# Side-chain replacements in a minibinder against 3-hydroxybutyryl-CoA dehydrogenase

The binding site on 3-hydroxybutyryl-CoA dehydrogenase poses a problem of mixed chemistry. Its loops and helices present hydrophobic side chains among asparagines, backbone groups and charged residues, so a binder must cover nonpolar surface without leaving buried polar groups unpaired. The binder here is a helical miniprotein of 92 residues. All structures and outcomes below are computed, and none has been confirmed by experiment.

Target sequence: MAEQAIGVIGAGTMGSGIAQLAVQYGFDVVIRDIESDLVEQGLDDVRTGLEEAEERDIIDDADAAFERVEGTTEIADVTDEATFIVEAAPEEMEIKKAVFEELDEHADPDVVLGTNTSSLSVTEIASVTDNPERVIGTHFFNPPVKMKLLEVVTGHHTSEETIDRIEAFADAVDRESILVDDYPGFATSRLGLVLGMEAARMVQEGVASAEDIDTAMEMGYNFPIGPLKLGDHNGWDVRVEVGEYLAEEFGREVYRPPQNVKKMVRAGDYGVKTGQGFYEWDDD

Starting binder sequence: MTLREYLRQLIAELGFDPDDPLDVDLAMAQALLIVRTGRIDDEALDRYILSAQVMGLPITDEDYRFAQRMWDRLREKAEEYGPDYFSRFPRR

Folding the sequences together gives this model.
Amino acid sequence: MAEQAIGVIGAGTMGSGIAQLAVQYGFDVVIRDIESDLVEQGLDDVRTGLEEAEERDIIDDADAAFERVEGTTEIADVTDEATFIVEAAPEEMEIKKAVFEELDEHADPDVVLGTNTSSLSVTEIASVTDNPERVIGTHFFNPPVKMKLLEVVTGHHTSEETIDRIEAFADAVDRESILVDDYPGFATSRLGLVLGMEAARMVQEGVASAEDIDTAMEMGYNFPIGPLKLGDHNGWDVRVEVGEYLAEEFGREVYRPPQNVKKMVRAGDYGVKTGQGFYEWDDD
Amino acid sequence: MTLREYLRQLIAELGFDPDDPLDVDLAMAQALLIVRTGRIDDEALDRYILSAQVMGLPITDEDYRFAQRMWDRLREKAEEYGPDYFSRFPRR
């Protein structure tokens, strides 16, 4: 089944980007937020993005494309028109549950309900609905119009029909989809964490300096930024919390932060945001 | 002058903060990507930025705007002097 109109809940950065992507590929879009000024800002962001796409010869007519998007503050306006709805509200479980309760109440049962969550349980979000088979993760990357990957995350009850419809949508908007089950850390965050923790263990063991490990990964594996420098940018305080969570969830020590990282965090050295991590950033 | 010092000058010329650690690291990554691959098309940049996000580095609208502006400037240099232009600068 081909989608005809796409609903977007949340008119922030990701919501407006997803709306832009859909209209660039010929879909009609209804974008919603809770206040009219947020909707107006989201529509302005879509217009600006379409004008930029026209300037780069990605689309022929930004004004015509913009006519395919409309804004509202009412969820019913979205559910009356859309066959696929993407929720891009703030990344807080209680907010997402409230949105999904309302969507489930108003949407025709065969409307697919997607969430753009990067970290929250799709299964738990679906659990507040009577129709969890139609709930699925649709994790876009920023900016959606440039990032060619879509992470399709299945919840416990997500149906094959729902998966097939999202994979067809991904094809229609020229995005490569990957299918991931709703386990802690999905696919990418889980792997990135293990890599960072192992790199930190190698420094602790004296295998090589942080600089040499990062250089090896950048040169050898074409990493944009090596794992220790990336951890410094992300913050090792955050990485310790995620690592302890994954270690507990899976019962595996590979996720657990090594002592050099724990000691560094206890000293208040988190990375770039504090001026010191595995690297010195104080000159910032 | 080192590659890092050279790129910080370009960052400043573009009107961005040459002391922003992420912008400097992204500029370094972009220049080295050009040297390693010879690619200067926008798809190469976007795949590289995507890989950073997959690895866990959040990319804001401002970060991406910088990345594109920097890429455009590095492309100009590579078109004029060849993709190995940035190899002439010591990394340290």
């Amino acid at each position: 089944m081909a989608e005809q109109a796409i609903g977007v809940i949340g008119a922030g950065t990701m919501g407006s980007g997803i709306a832009q992507l859909a209209v660039q590929y010929g879909f009609d879009v209804v974008i919603r937020d809770i206040e009219s000024d947020l909707v107006e800002q989201g529509l302005d962001d879509v217009r600006t993005g379409l004008e930029e796409a026209e300037e780069r010869d990605i689309i022929d007519d930004a004004d015509a494309a913009f006519e395919r998007v409309e804004g509202t503050t009412e969820i019913a306006d979205v559910t009356d028109e859309a066959t696929f709805i993407v929720e891009a509200a703030p990344e807080e479980m209680e907010i997402k549950k409230a949105v999904f309760e309302e969507l489930d109440e108003h949407a025709d049962p065969d409307v697919v309900l997607g969430t753009n969550t990067s970290s929250l349980s799709v299964t738990e979000i679906a659990s507040v609905t009577d129709n969890p088979e139609r709930v699925i993760g649709t994790h876009f990357f920023n900016p959606p119009v440039k990032m060619k990957l879509l992470e399709v995350v299945t919840g416990h009850h997500t149906s094959e029909e729902t998966i097939d419809r999202i994979e067809a949508f991904a094809d229609a908007v020229d995005r490569e989809s990957i299918l991931v089950d709703d386990y802690p850390g999905f696919a990418t965050s889980r792997l990135g964490l293990v890599l960072g923790m192992e790199a930190a263990r190698m420094v602790q063991e004296g295998v090589a300096s942080a600089e040499d490990i990062d250089t090896a990964m950048e040169m050898g594996y074409n990493f944009p930024i090596g794992p220790l420098k990336l951890g410094d940018h992300n913050g090792w305080d955050v990485r310790v919390e995620v690592g302890e969570y994954l270690a507990e969830e899976f019962g595996r020590e590979v996720y657990r932060p090594p002592q050099n990282v724990k000691k560094m965090v206890r000293a208040g050295d988190y990375g770039v945001k504090t001026g010191q991590g595995f690297y010195e950033w104080d000159d910032d | 002058m080192t590659l890092r010092e050279y790129l910080r000058q370009l960052i400043a010329e573009l009107g961005f903060d040459p002391d922003d650690p992420l912008d400097v690291d992204l500029a370094m990554a972009q220049a080295l990507l050009i040297v390693r691959t010879g690619r200067i098309d926008d798809e190469a940049l976007d795949r590289y930025i995507l890989s950073a996000q997959v690895m866990g580095l959040p990319i804001t609208d401002e970060d991406y705007r910088f990345a594109q502006r920097m890429w455009d400037r590095l492309r100009e240099k590579a078109e004029e002097y060849g993709p190995d232009y940035f190899s002439r600068f010591p990394r340290r």

Each round makes one or two replacements in the template, meaning the best design so far.

## 1. D to E at position 25 and R to Q at position 36

Both positions lie in binder helix 2. D25 forms a salt bridge with target K229 and a hydrogen bond with target H233, while R36 hydrogen-bonds to target N222. The variant's predicted affinity is about the same as the template's, and the template is kept.

E25 retains the salt bridge and reaches target I225, but loses the hydrogen bond and approaches the like charge of target E218. Q36 bonds to the backbone of target M219. These gains and losses may offset one another.

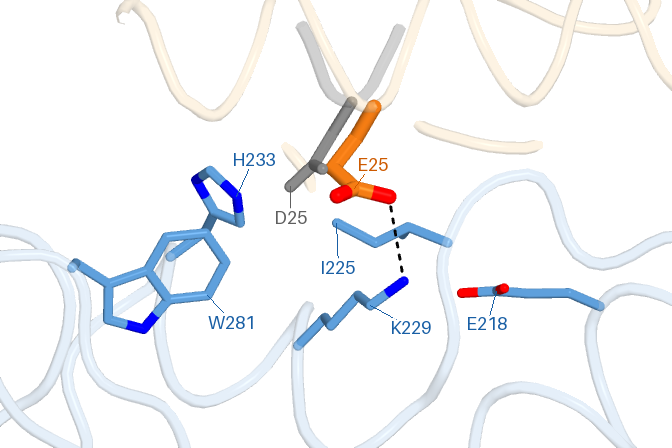
D to E at position 25, with the old side chain in gray, the new one in orange, and target E218, I225, K229, H233 and W281 in blue. In every panel, a dashed line is a polar contact in that particular model; the discussion ignores those that don't recur across predictions.

## 2. L to I at position 22 and R to K at position 36

In helix 2, binder L22 rests against target H233, and binder R36 bonds to target N222. With these replacements, the binder is expected to bind less avidly, and neither is kept.

I22 still meets target H233, but K36 only grazes target M219 and N222. Binder D25 also loses its salt bridge, and binder A29 its contact with target P224. A shift of helix 2 could be responsible, although the two replacements cannot be judged separately.

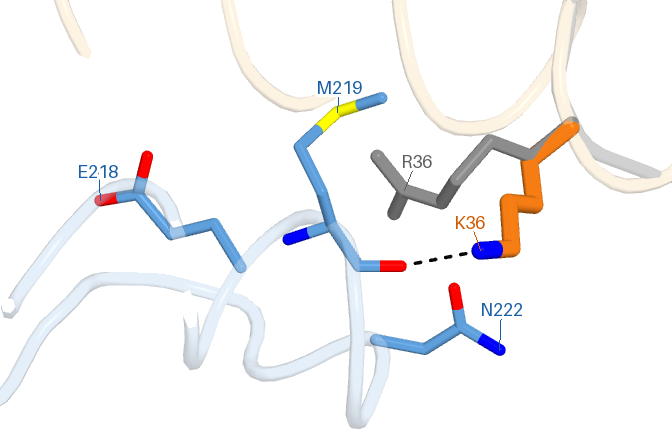
R to K at position 36, with target E218, M219 and N222.

## 3. L to K at position 57

Binder L57, in the loop after helix 3, lies against target L230 and H233. The prediction classes this replacement as strongly affinity-reducing, so leucine stays.

The variant cannot be placed reliably on the target, leaving no new contacts to interpret. A plausible cause is the cost of putting a charged amine where leucine covers nonpolar surface.

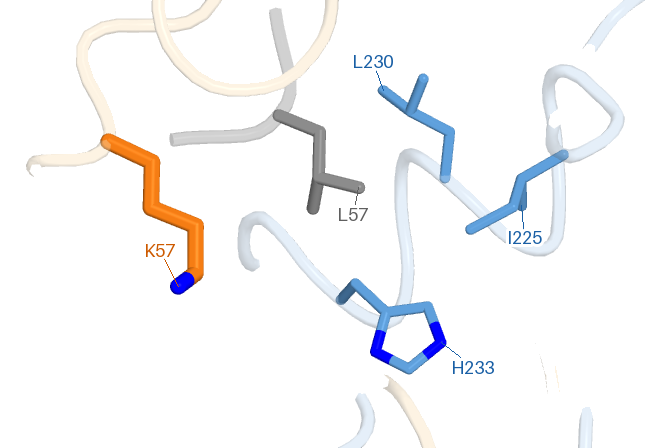
L to K at position 57, overlaid on the template's pose, with target I225, L230 and H233.

## 4. D to Y at position 19

Binder D19 sits in the loop before helix 2 and has no consistent partner on the target. The replacement seems inconsequential for predicted binding and is not adopted.

Y19 merely brushes D283 and D284 at the target's C terminus. The ring probably buries too little surface to matter.

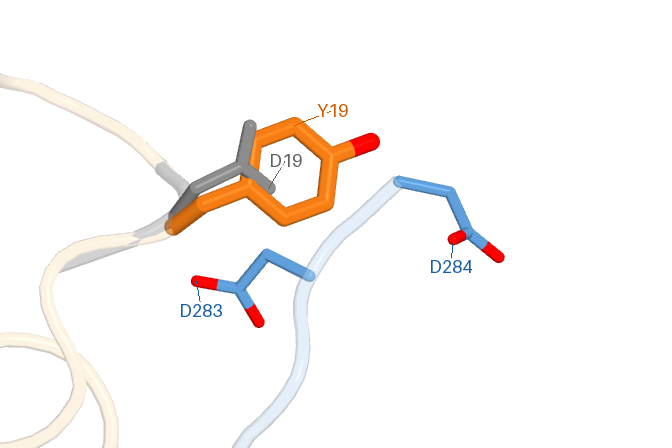
D to Y at position 19, with target D283 and D284.

## 5. R to Y at position 36 and Y to T at position 48

Binder R36 bonds to target N222. Binder Y48, in helix 3, contacts target F223 and P224 and hydrogen-bonds to the F223 backbone. The variant's computed affinity is seemingly much like the template's, and the template stands.

Y36 leans on target M219, while T48 scarcely reaches target P224. Binder A52 loses its contact with that proline, and binder R92 gains a salt bridge with target D212. Neither original hydrogen bond appears indispensable, though the new contacts may mask a cost.

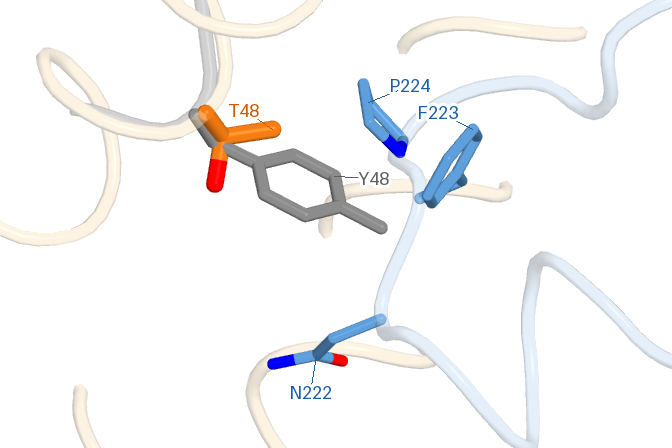
Y to T at position 48, with target N222, F223 and P224.

## 6. A to R at position 52

Binder A52, in helix 3, sets its methyl group against target P224. With arginine, the binder is predicted to bind far less avidly, and the replacement is dropped.

No dependable model of the complex emerges. Arginine's length and charge are probably hard to accommodate against a nonpolar proline ring.

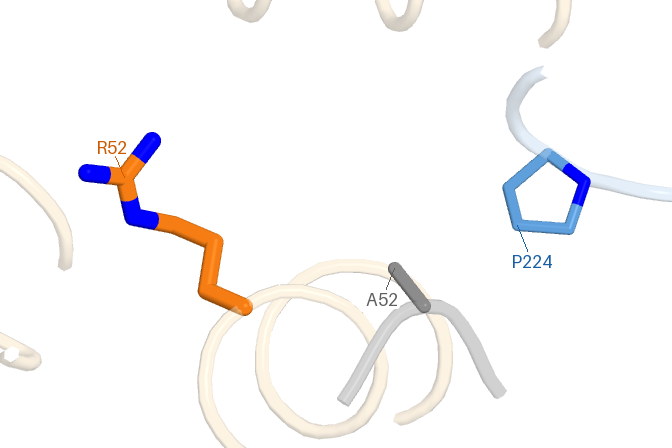
A to R at position 52, overlaid on the template's pose, with target P224.

## 7. G to Q at position 56

Binder G56, just past helix 3, hydrogen-bonds through its backbone to target N234. This replacement is computed to be strongly affinity-reducing, and glycine remains.

Q56 keeps that bond and adds one to target S189. However, binder Y48 and I59 lose their hydrogen bonds to target F223 and N222, respectively, and binder Y64 parts from target K146. Glycine may allow a loop shape or a close approach that glutamine disturbs, at a cost the added bond cannot repay.

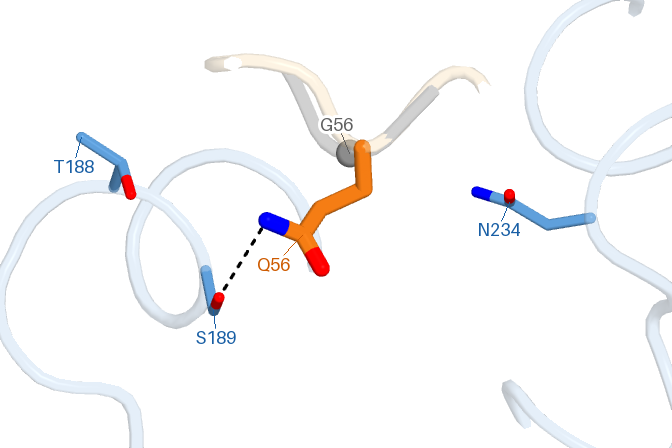
G to Q at position 56, with target T188, S189 and N234.

## 8. Y to L at position 48

Binder Y48 lies against target F223 and P224 and bonds to the F223 backbone. Leucine appears favorable to predicted binding, and this variant becomes the template.

L48 keeps only the contact with target P224, while binder R36 settles against target N222. The contacts alone do not explain the gain. Leucine may cover the proline without having to fit a bulky ring and its hydroxyl, whereas the threonine of round 5 may be too short to do so.

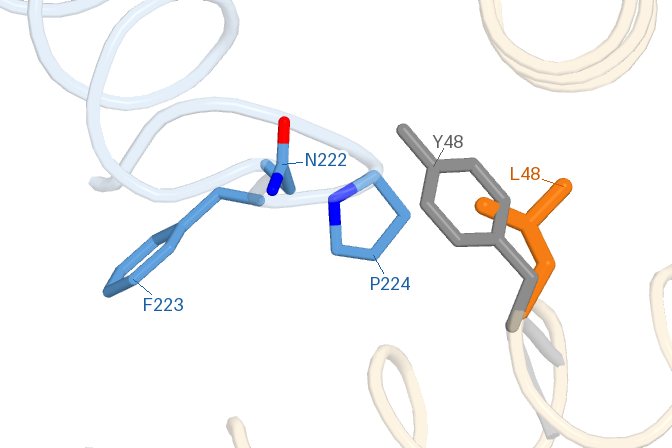
Y to L at position 48, with target N222, F223 and P224.

## 9. I to F at position 49 and Y to T at position 64

Binder I49, in helix 3, touches target M147, and binder Y64, in helix 4, covers target P143 and K146. The variant's predicted affinity is far lower than the template's, so both replacements are discarded.

Its position on the target is too uncertain to assign contacts. Phenylalanine might crowd the target's methionine, or threonine might leave the neighboring loop surface uncovered. The round does not distinguish these possibilities.

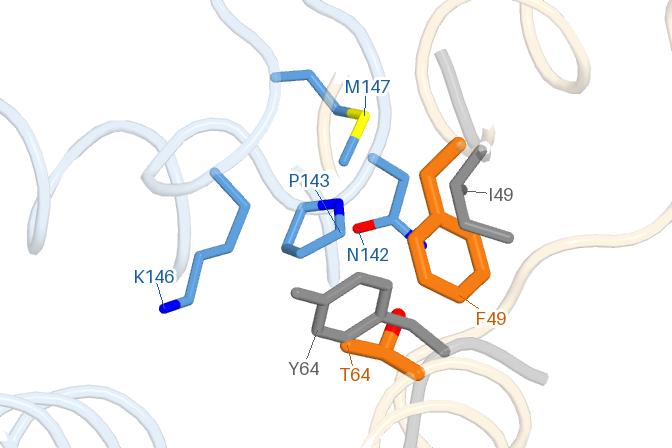
I to F at position 49 and Y to T at position 64, overlaid on the template's pose, with target N142, P143, K146 and M147.

## 10. L to V at position 50

Binder L50, in helix 3, nestles among target F141, M147 and L149. With valine, the binder is expected to bind much less avidly, and leucine is retained.

V50 touches the same residues, so a change of partners cannot account for the loss. Valine is shorter, branches at its beta carbon and favors helices less, so it may fill this hydrophobic patch poorly or weaken the helix.

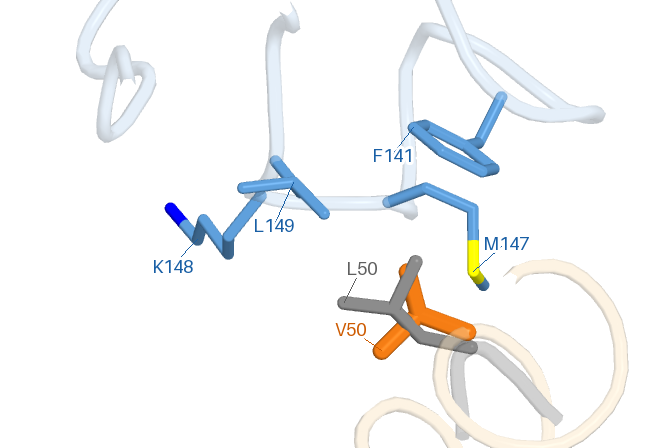
L to V at position 50, with target F141, M147, K148 and L149.

## 11. D to Y at position 23 and A to L at position 52

Binder D23, in helix 2, makes no persistent target contact, while binder A52 touches target P224. The prediction classes the pair as affinity-enhancing, and both enter the template.

Y23 likewise finds no regular partner. L52 spans target P224 and I225, and binder L57 gains contact with target N234, although binder S51 and R91 lose touch with target P224 and M219. Added nonpolar burial by L52 is the likelier cause, but it is not tested alone. Since leucine fits, the arginine of round 6 probably suffers from its charge or extra reach.

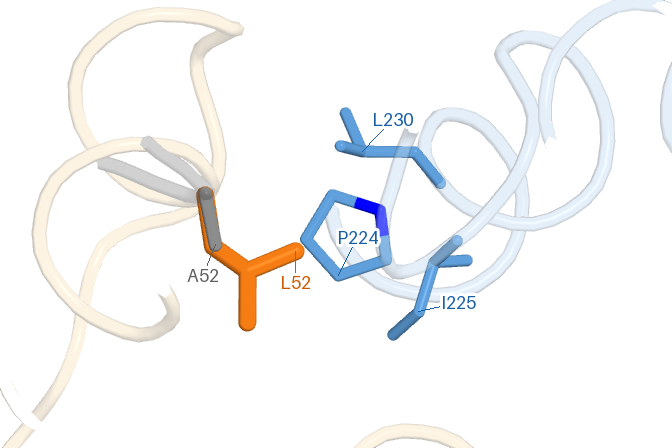
A to L at position 52, with target P224, I225 and L230.

## 12. V to T at position 54

In the current template, binder V54, near the end of helix 3, contacts target T188. Threonine seems to make little difference to computed binding and is not carried forward.

T54 touches target F141 as well as T188. It resembles valine in shape, and this partly polar spot apparently tolerates its hydroxyl.

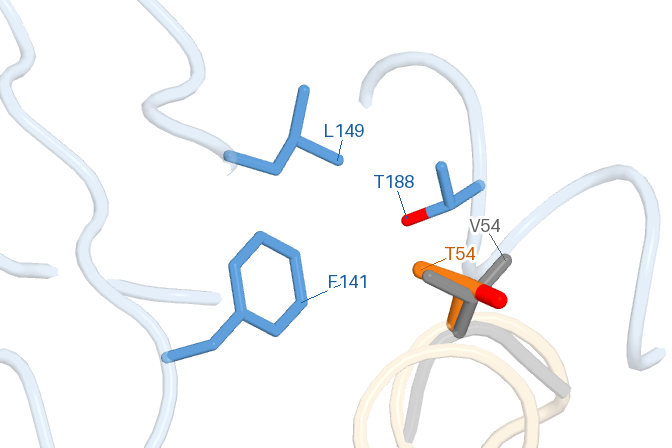
V to T at position 54, with target F141, L149 and T188.

## 13. Q to M at position 53 and L to A at position 57

Binder Q53, in helix 3, rests on target F141 and hydrogen-bonds to the backbone of target N142. Binder L57 contacts target L230, H233 and N234. The variant's modelled affinity falls far below the template's, and neither replacement is kept.

M53 touches target F141, N142 and M147 without the hydrogen bond, and binder I59 loses its own bond to N142. A57 hardly reaches target L230. New contacts elsewhere, including a salt bridge from binder D25 to target K229, do not compensate. Lost polar pairing, lost hydrophobic cover or both may be responsible.

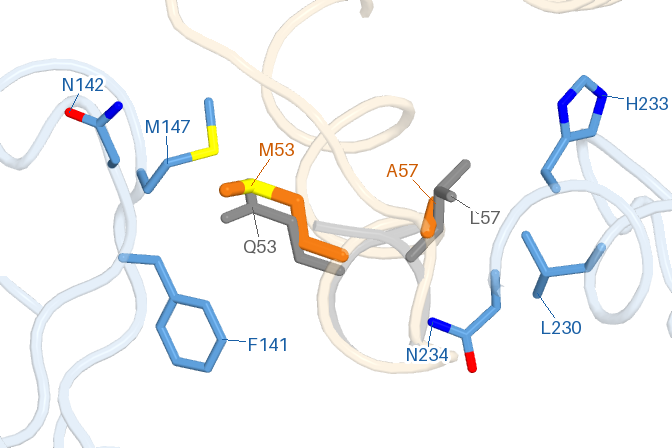
Q to M at position 53 and L to A at position 57, with target F141, N142, M147, L230, H233 and N234.

## 14. V to I at position 54

Binder V54 sits against target T188. With isoleucine, the binder is predicted to bind about as before, so valine stays.

I54 meets the same threonine and gains no partner, which suggests that its extra carbon buries little useful surface.

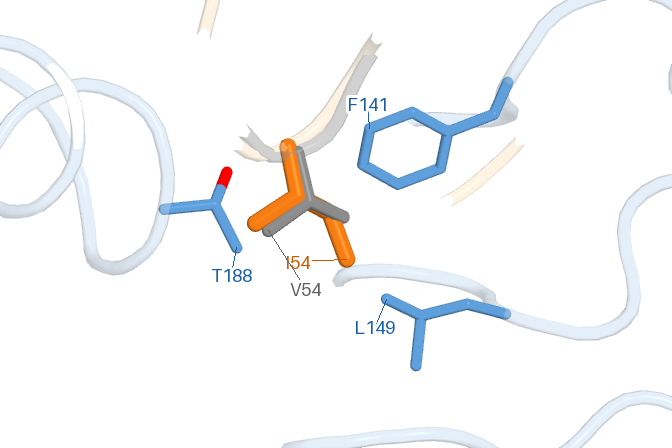
V to I at position 54, with target F141, L149 and T188.

## The final design and what the target favors

The best design is the template from round 11, carrying D to Y at position 23, Y to L at position 48 and A to L at position 52. Its predicted binding is far better than that of the starting design, and its interface is modelled with confidence.

Final binder sequence: MTLREYLRQLIAELGFDPDDPLYVDLAMAQALLIVRTGRIDDEALDRLILSLQVMGLPITDEDYRFAQRMWDRLREKAEEYGPDYFSRFPRR

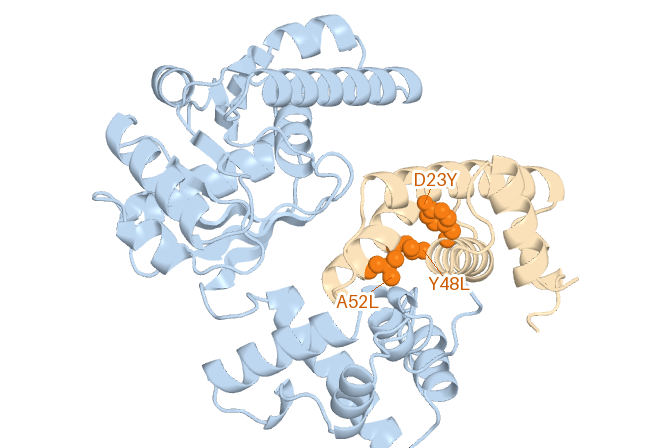
The final complex, with the target in pale blue, the binder in pale orange and the side chains that differ from the start as orange spheres.

The predictions favor aliphatic side chains of suitable shape along binder helix 3 and the following loop. Leucines at 48 and 52 cover target P224, with the latter reaching I225. Leucine at 50 fits among target F141, M147 and L149, and leucine at 57 covers target L230 and H233. Glycine is preferred over glutamine at 56. Binder I49, Q53 and Y64 are prudent to keep, although the evidence for each comes only from paired replacements.

Binder positions 19 and 54 tolerate the residues tried, as do 25 and 36 in some combinations. The predictions argue against long, positively charged side chains at 52 and 57, against shortening 50 to valine, and against adding a hydrogen bond at the expense of the surrounding fit.